# An antibody Fv against a TusA family sulfurtransferase

The target, a TusA family sulfurtransferase from Photobacterium: MEIPKLDLTDTRCPLALLMAKRTCRQLKAGQPLEIHICDTGSRKDIPRYLLNHGFQVHIQSDNPQLLVITVTRRL

The starting antibody Fv: VH: QVQLQQSGPRLVRPSQTLSLTCAISGDSSSTNDYFWSWIRQSPSRGLEWLGRTYYEDGNDNDYAVSVKSRITVNPDTSRNQFTLQLNSVTPEDTALYYCARAVFLGNVLGGYYWGQGTLVTVSS VL: QSALTQPASVSGSPGQSITISCTGTSSDVEDIDSVSWYQQHPDKAPKVLLYDIDKRASGVSSRFSGSKSGNTASLTISGLQAEDQADYHCSSYLSYFREVFGGGTKLTVL

Co-folded model of the target and the binder:
Amino acid sequence: MEIPKLDLTDTRCPLALLMAKRTCRQLKAGQPLEIHICDTGSRKDIPRYLLNHGFQVHIQSDNPQLLVITVTRRL
Amino acid sequence: QVQLQQSGPRLVRPSQTLSLTCAISGDSSSTNDYFWSWIRQSPSRGLEWLGRTYYEDGNDNDYAVSVKSRITVNPDTSRNQFTLQLNSVTPEDTALYYCARAVFLGNVLGGYYWGQGTLVTVSS
Amino acid sequence: QSALTQPASVSGSPGQSITISCTGTSSDVEDIDSVSWYQQHPDKAPKVLLYDIDKRASGVSSRFSGSKSGNTASLTISGLQAEDQADYHCSSYLSYFREVFGGGTKLTVL
Repeated sequence: MEIPKLDLTDTRCPLALLMAKRTCRQLKAGQPLEIHICDTGSRKDIPRYLLNHGFQVHIQSDNPQLLVITVTRRL
Repeated sequence: QVQLQQSGPRLVRPSQTLSLTCAISGDSSSTNDYFWSWIRQSPSRGLEWLGRTYYEDGNDNDYAVSVKSRITVNPDTSRNQFTLQLNSVTPEDTALYYCARAVFLGNVLGGYYWGQGTLVTVSS
Repeated sequence: QSALTQPASVSGSPGQSITISCTGTSSDVEDIDSVSWYQQHPDKAPKVLLYDIDKRASGVSSRFSGSKSGNTASLTISGLQAEDQADYHCSSYLSYFREVFGGGTKLTVL
């Protein structure tokens, strides 16, 4: 099954966080989303926002140039 | 060109609610996302961001910690405006209040385009 | 106590260059990624000069330039002119889309 991707690698805060909020708000239970993040502020703010707003966040890759996370709604 | 025209009372008594309106006019056909803020200015605190609305997502507003228990920003898309309500004001809320618009320019944030300002005095 | 610190005043003579600093002073602004600069003449609303550190707003002279090093953003005005006398404010974003302005800098043109 294909996992949808939100590519924020060319996007900086605050637009990156807004796009993540809007996309994740539309997720249904059991529906995963993969998010790609480069901006330093966004790499801190996006995971923290999601964890505090009813989502689970799993880190797929975390290096200085790129953060990749998988997001699902918390059961 | 977008223009921001502010209106509202200039004198408010302590414990009352300060209400200001910002009317939006001019070219709004851009495909860029915007957000809309209230910012105030006083001699003691300088420029102070109060809060913002994303207009189309009016139930996901952001507010400054210092005022979040007292502030509401309400978009009114049918009238092309947005409002500030600040409850339970004190003389420390005396300031020049601005509404402002910022635009997302591709993957970066553009700066604010400001309204003319409204001096609000909180006094008995 | 703002999370962004600016000098209270700077001065220069016509034709000189001056630089105004904007330094992050809390952990939330340790890595300033987006800074805007505003010019404010007396009794006027602020007007955007620069955004995103070094990008000029439409119609802004190339005499205005911006840079960043570490936690400090800088506004440089070259070829100083009398009409540059104004207050200058920086702004940036904190965690969770919160915003902060610097305390402002009064530029005097001698």

The site comprises two helical stretches of the target and their neighboring loops. One stretch carries nonpolar P14, L15, L17 and L18, then basic K21, R22 and R25. The other carries T40, G41, K44, D45, R48 and Y49. The loops supply T11, R12, C13 and D39.

Antibody residues are marked HC (heavy chain) or LC (light chain) and numbered sequentially along each chain, while unmarked residues belong to the target. All structures and binding outcomes are computed, and no experiment supports them. Each candidate is made from and compared with the working design, the best so far. Initially this is the starting Fv, which has no reliably predicted binding mode.

## The edges of the site

The first candidate changes D to Q at position 57 in HC CDR2 and D to E at position 33 in LC CDR1. It is a poorer predicted binder and is set aside. One mutation removes a charge and the other lengthens an acid, but neither design docks convincingly, so contacts cannot explain the difference.

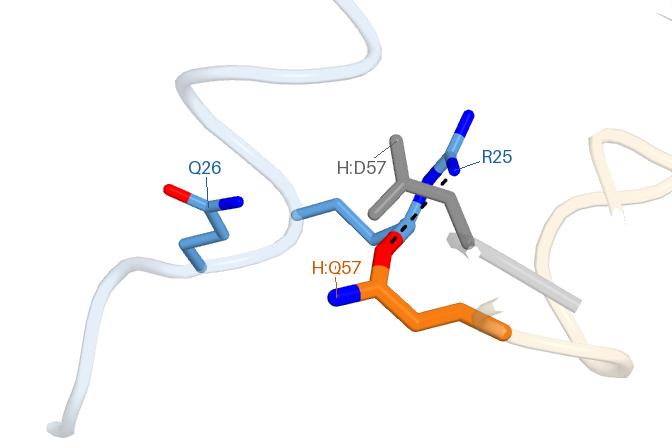
HC D to Q at position 57 is superimposed near R25 and Q26, with the old side chain gray, the new one orange and target residues blue. Only one of the repeated predictions is pictured each time, with dashes for its possible hydrogen bonds; the description keeps to bonds found in a majority of the models.

The next candidate combines G to E at position 58 in HC CDR2, Y to D at position 112 in HC CDR3 and D to Y at position 31 in LC CDR1. The predicted effect is strongly positive, and this becomes the working design. A defined complex emerges in which LC Y31 lies against C13 and G41 and hydrogen-bonds to D45. Neither new HC residue holds a steady contact. Replacing an acid with a hydrogen-bond donor beside D45 plausibly helps, although the three mutations cannot be credited separately.

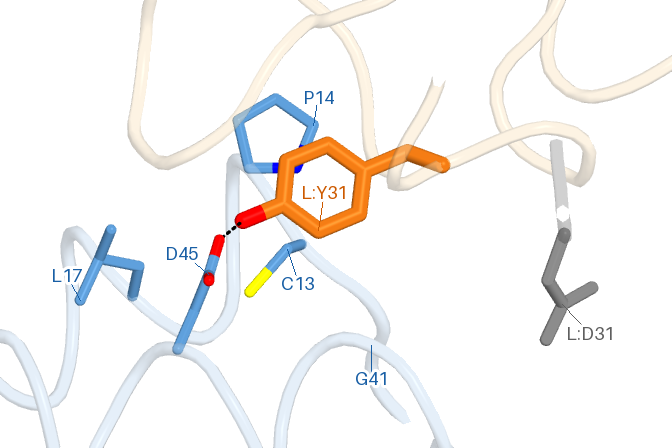
LC D to Y at position 31 is superimposed near C13, G41 and D45.

## The light chain across the two helices

Changing E to A at position 30 in LC CDR1 and F to V at position 97 in LC CDR3 gives a far poorer predicted binder. In the working design, LC E30 forms a salt bridge with K44, and LC F97 covers P14, L17 and L18. Alanine cannot pair with lysine, and valine offers less nonpolar surface. Either loss could explain why the candidate has no dependable placement, and it is dropped.

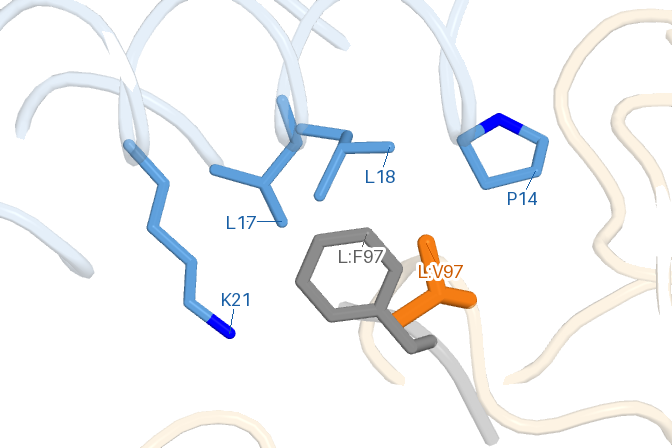
LC F to V at position 97 is superimposed beside P14, L17, L18 and K21.

With S to G at position 95 and Y to G at position 96, both in LC CDR3, the Fv is expected to be a stronger binder, and both mutations are kept. LC S95 only grazes D45 and R48, and its replacement still brushes D45. LC Y96 rests against L17, D45 and Y49 and hydrogen-bonds to R48, whereas LC G96 retains only the backbone hydrogen bond to D45. These losses do not explain the gain, though glycines may let the loop settle with less strain.

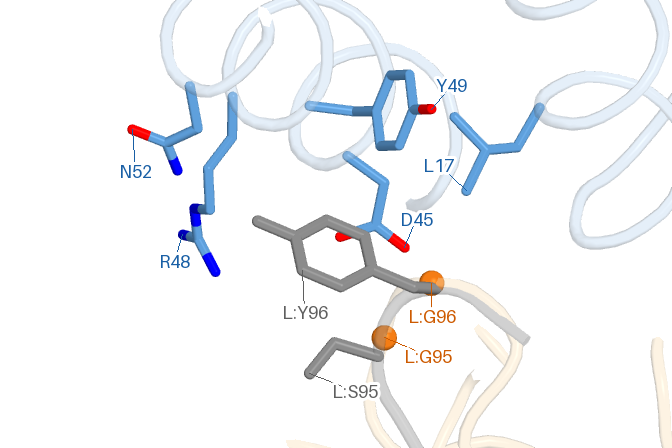
LC S to G at position 95 and Y to G at position 96 appear with L17, D45, R48 and Y49.

## From the R12 loop to the basic patch

Another candidate pairs N to S at position 107 in HC CDR3 with Y to F at position 93 in LC CDR3. The predicted effect is negative, so neither is retained. HC S107 preserves the contact with R12 and the main-chain hydrogen bond with L15, but lacks the asparagine's bond to the R12 backbone, perhaps because serine is too short. LC F93 meets P14 as the tyrosine does, while LC Y31 loses its packing against D45.

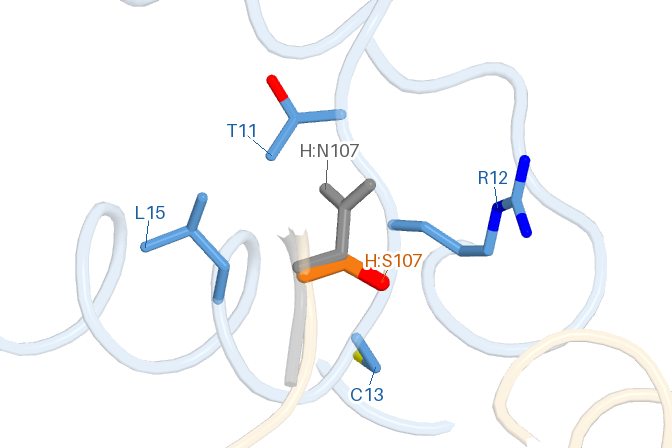
HC N to S at position 107 is shown with T11, R12, C13 and L15.

In HC CDR2, E to D at position 56 and N to W at position 59 yield a better predicted binder, the new working design. HC E56 pairs with R22 alone, whereas the shorter HC D56 bridges R22 and R25 and adds a backbone hydrogen bond to R25. HC E58 takes over from HC D57 at R25, HC D57 bonds to Q26, and HC N32 loses a bond to R22. The acids appear better aligned with the basic patch. HC position 59 has no lasting contact before or after, but could contribute indirectly.

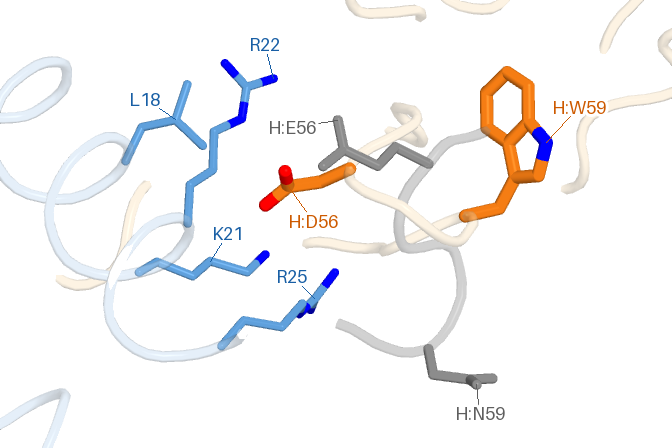
HC E to D at position 56 and N to W at position 59 appear with K21, R22 and R25.

A candidate with D to N at position 60 in HC CDR2, V to L at position 108 in HC CDR3 and Y to V at position 93 in LC CDR3 is expected to be a much weaker binder. Neutral HC N60 gives up the aspartate's salt bridges to K21 and R25, and HC L108 loses a marginal contact with P14. LC V93 still meets P14 and adds C13 as the Fv shifts. Lost charge pairing is a likely contributor, and the working design stands.

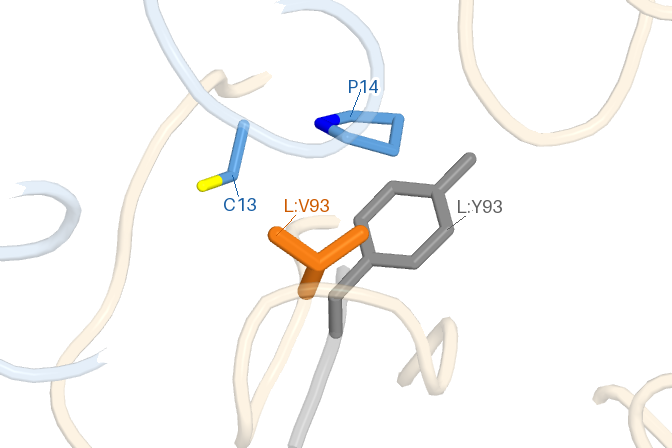
LC Y to V at position 93 is shown beside C13 and P14.

## The light-chain periphery

The mutations I to V at position 53 in LC CDR2 and R to T at position 98 in LC CDR3 have a positive predicted effect and enter the working design. Neither position steadily touches the target in either form. Elsewhere, LC E30 gains a main-chain hydrogen bond with G41, LC Y31 bonds to R48, and LC Y93 replaces LC Y31 against C13. The contacts of HC F35 with L18 and HC D57 with Q26 lapse. The benefit seems indirect, possibly arising from how the loops sit.

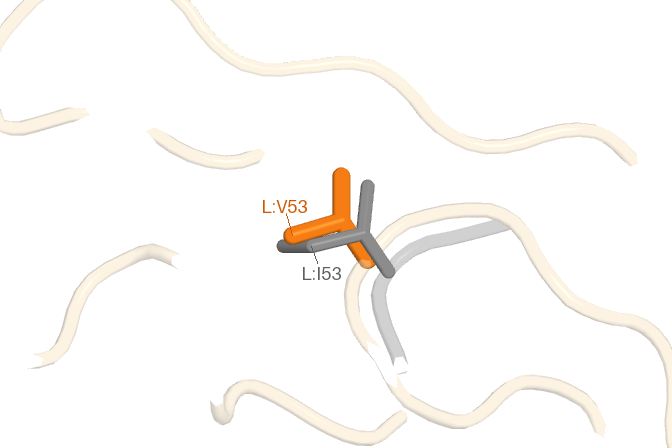
LC I to V at position 53 is shown with no target residue near enough to draw.

## The nonpolar patch and its adjoining loop

Combining F to T at position 104 in HC CDR3 with G to M at position 95 in LC CDR3 produces a much poorer predicted binder, which is discarded. The ring of HC F104 spans P14, L15 and L18, but threonine merely skims L15, L18 and R22. The contacts of HC N107 also rearrange. LC M95 adds packing against K44, D45 and R48, yet methionine on this charged surface is probably a poor exchange for an aromatic ring on a nonpolar one.

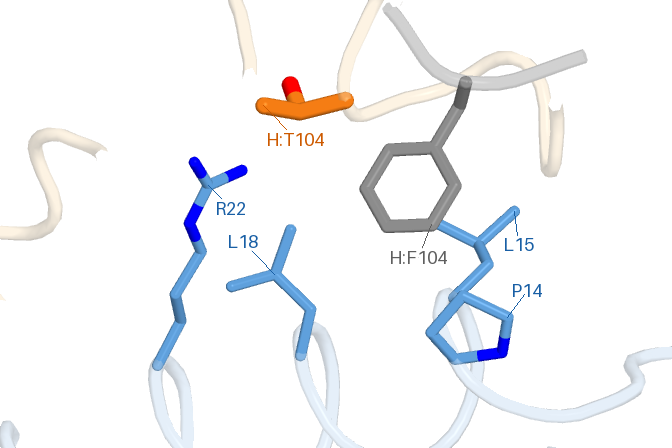
HC F to T at position 104 is shown with P14, L15, L18 and R22.

For N to Q at position 107 in HC CDR3 with S to T at position 34 in LC CDR1, the predicted effect is strongly negative. HC Q107 loses the hydrogen bonds to R12 and L15, barely reaching P14 and L15. LC T34 loses the serine's bond to the C13 backbone. Each mutation adds just one carbon, which suggests that these backbone contacts demand precise geometry. Neither is kept.

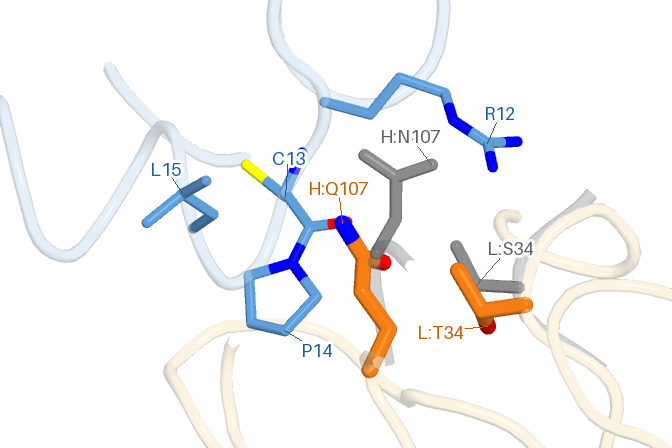
HC N to Q at position 107 and LC S to T at position 34 are superimposed near R12, C13, P14 and L15.

## The charged flanks at R25 and D45

A candidate carrying D to E at position 60 in HC CDR2 and Y to V at position 93 in LC CDR3 is expected to be a weaker binder and is not adopted. HC E60 maintains the bridges to K21 and R25, although HC D57 displaces HC E58 at R25. LC Y93 by now touches C13, P14 and D45 and hydrogen-bonds to D45, while valine keeps only P14. The missing ring and hydroxyl offer the more evident explanation.

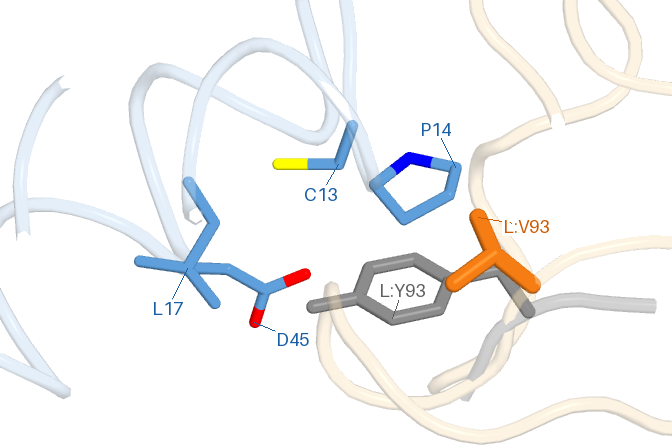
LC Y to V at position 93 appears with C13, P14, L17 and D45.

Next come Y to W at position 54 and D to Y at position 60 in HC CDR2, with S to M at position 34 in LC CDR1. The result is a far poorer predicted binder. HC W54 trades a hydrogen bond to K21 for contact with L15 and L18, and HC Y60 abandons the salt bridges for L18. LC M34 leans on R12 instead of bonding to C13. The Fv shifts, separating HC D56 from R25. Added bulk apparently cannot replace these polar interactions, and the working design is unchanged.

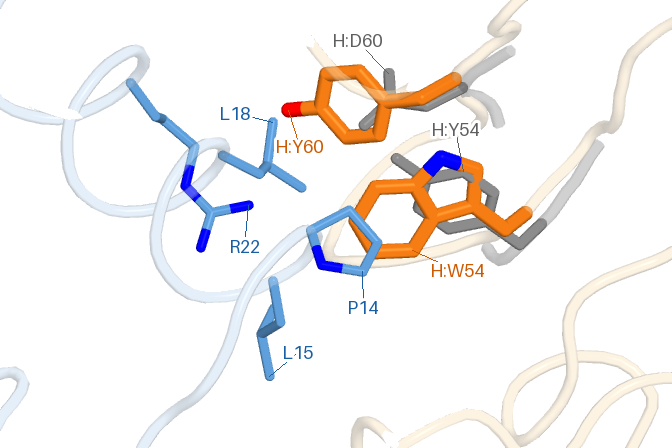
HC Y to W at position 54 and D to Y at position 60 are superimposed near P14, L15, L18 and R22.

Reverting E to G at position 58 in HC CDR2 while changing Y to K at position 31 in LC CDR1 has a large negative predicted effect. Glycine removes the packing and salt bridge at R25. LC K31 pairs with D45 but forfeits the tyrosine's packing on G41 and D45 and its bond to R48. A positive charge may also sit badly near K44 and R48. Both mutations are dropped.

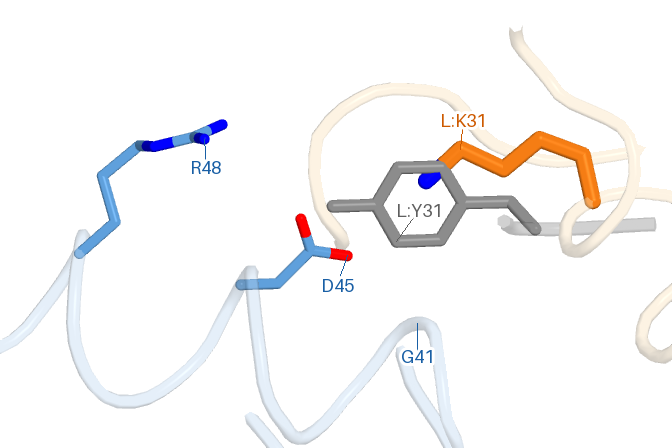
LC Y to K at position 31 is shown with G41, D45 and R48.

The Fv is expected to be a far weaker binder with E to Y at position 58 and D to W at position 60 in HC CDR2, plus F to T at position 104 in HC CDR3. HC Y58 lets go of R25, and HC W60 lies against K21 and R25 without balancing their charge. HC T104 again only grazes L15 and L18. Charge pairing and nonpolar coverage probably both suffer, and the candidate is set aside.

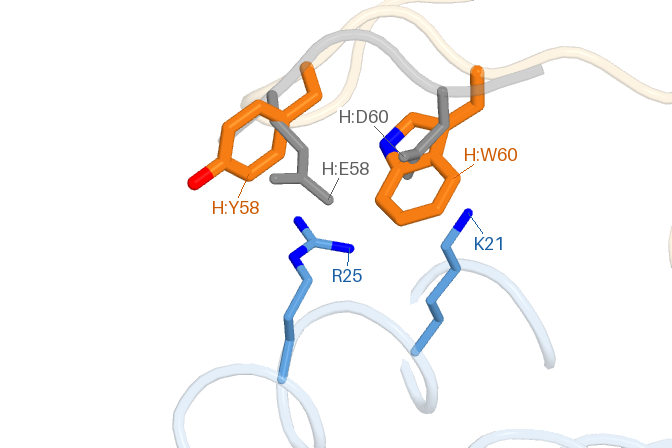
HC E to Y at position 58 and D to W at position 60 appear with K21 and R25.

Introducing D to R at position 56 in HC CDR2, F to M at position 104 in HC CDR3 and G to K at position 96 in LC CDR3 makes a much poorer predicted binder, which is not kept. No credible complex remains, so only the old contacts offer clues. Arginine would face repulsion where HC D56 pairs with R22 and R25. Methionine lacks the flat ring of HC F104, and lysine could disturb the backbone bond from LC G96 to D45.

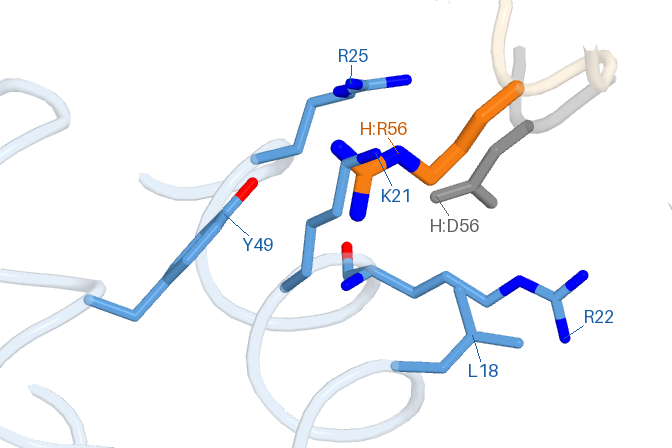
HC D to R at position 56 is superimposed near K21, R22 and R25.

## The assembled interface

The best design overall: VH: QVQLQQSGPRLVRPSQTLSLTCAISGDSSSTNDYFWSWIRQSPSRGLEWLGRTYYDDEWDNDYAVSVKSRITVNPDTSRNQFTLQLNSVTPEDTALYYCARAVFLGNVLGGDYWGQGTLVTVSS VL: QSALTQPASVSGSPGQSITISCTGTSSDVEYIDSVSWYQQHPDKAPKVLLYDVDKRASGVSSRFSGSKSGNTASLTISGLQAEDQADYHCSSYLGGFTEVFGGGTKLTVL

It is a far better predicted binder than the start and has a confidently modelled interface. It carries forward HC D56, E58, W59 and D112, together with LC Y31, V53, G95, G96 and T98.

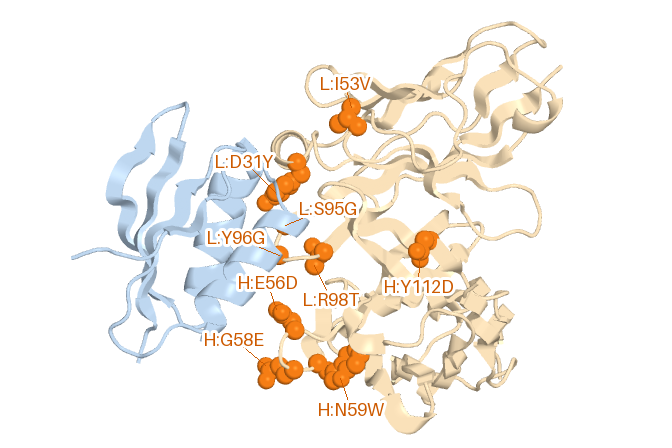
The whole final complex shows the target in pale blue, the Fv in pale orange and side chains that differ from the start as orange spheres.

Opposite K21, R22 and R25, the predictions favor the acids HC D56, HC E58 and HC D60, supported by a hydrogen bond from HC Y54. They favor aromatic rings at HC F104 and LC F97 over the nonpolar patch. Around D45, they favor tyrosines at LC positions 31 and 93, which both pack and hydrogen-bond, alongside glycines at LC positions 95 and 96. Compact, polar HC N107 and LC S34 fit the backbone at R12 and C13, while acidic LC E30 and LC D52 pair with K44 and R12, respectively.

Because the mutations come in groups, these individual preferences remain inferences. Taken together, the predictions argue against neutralizing or reversing the HC acids, shrinking the aromatic residues that remain at the interface, or resizing the side chains that bond to the target's backbone.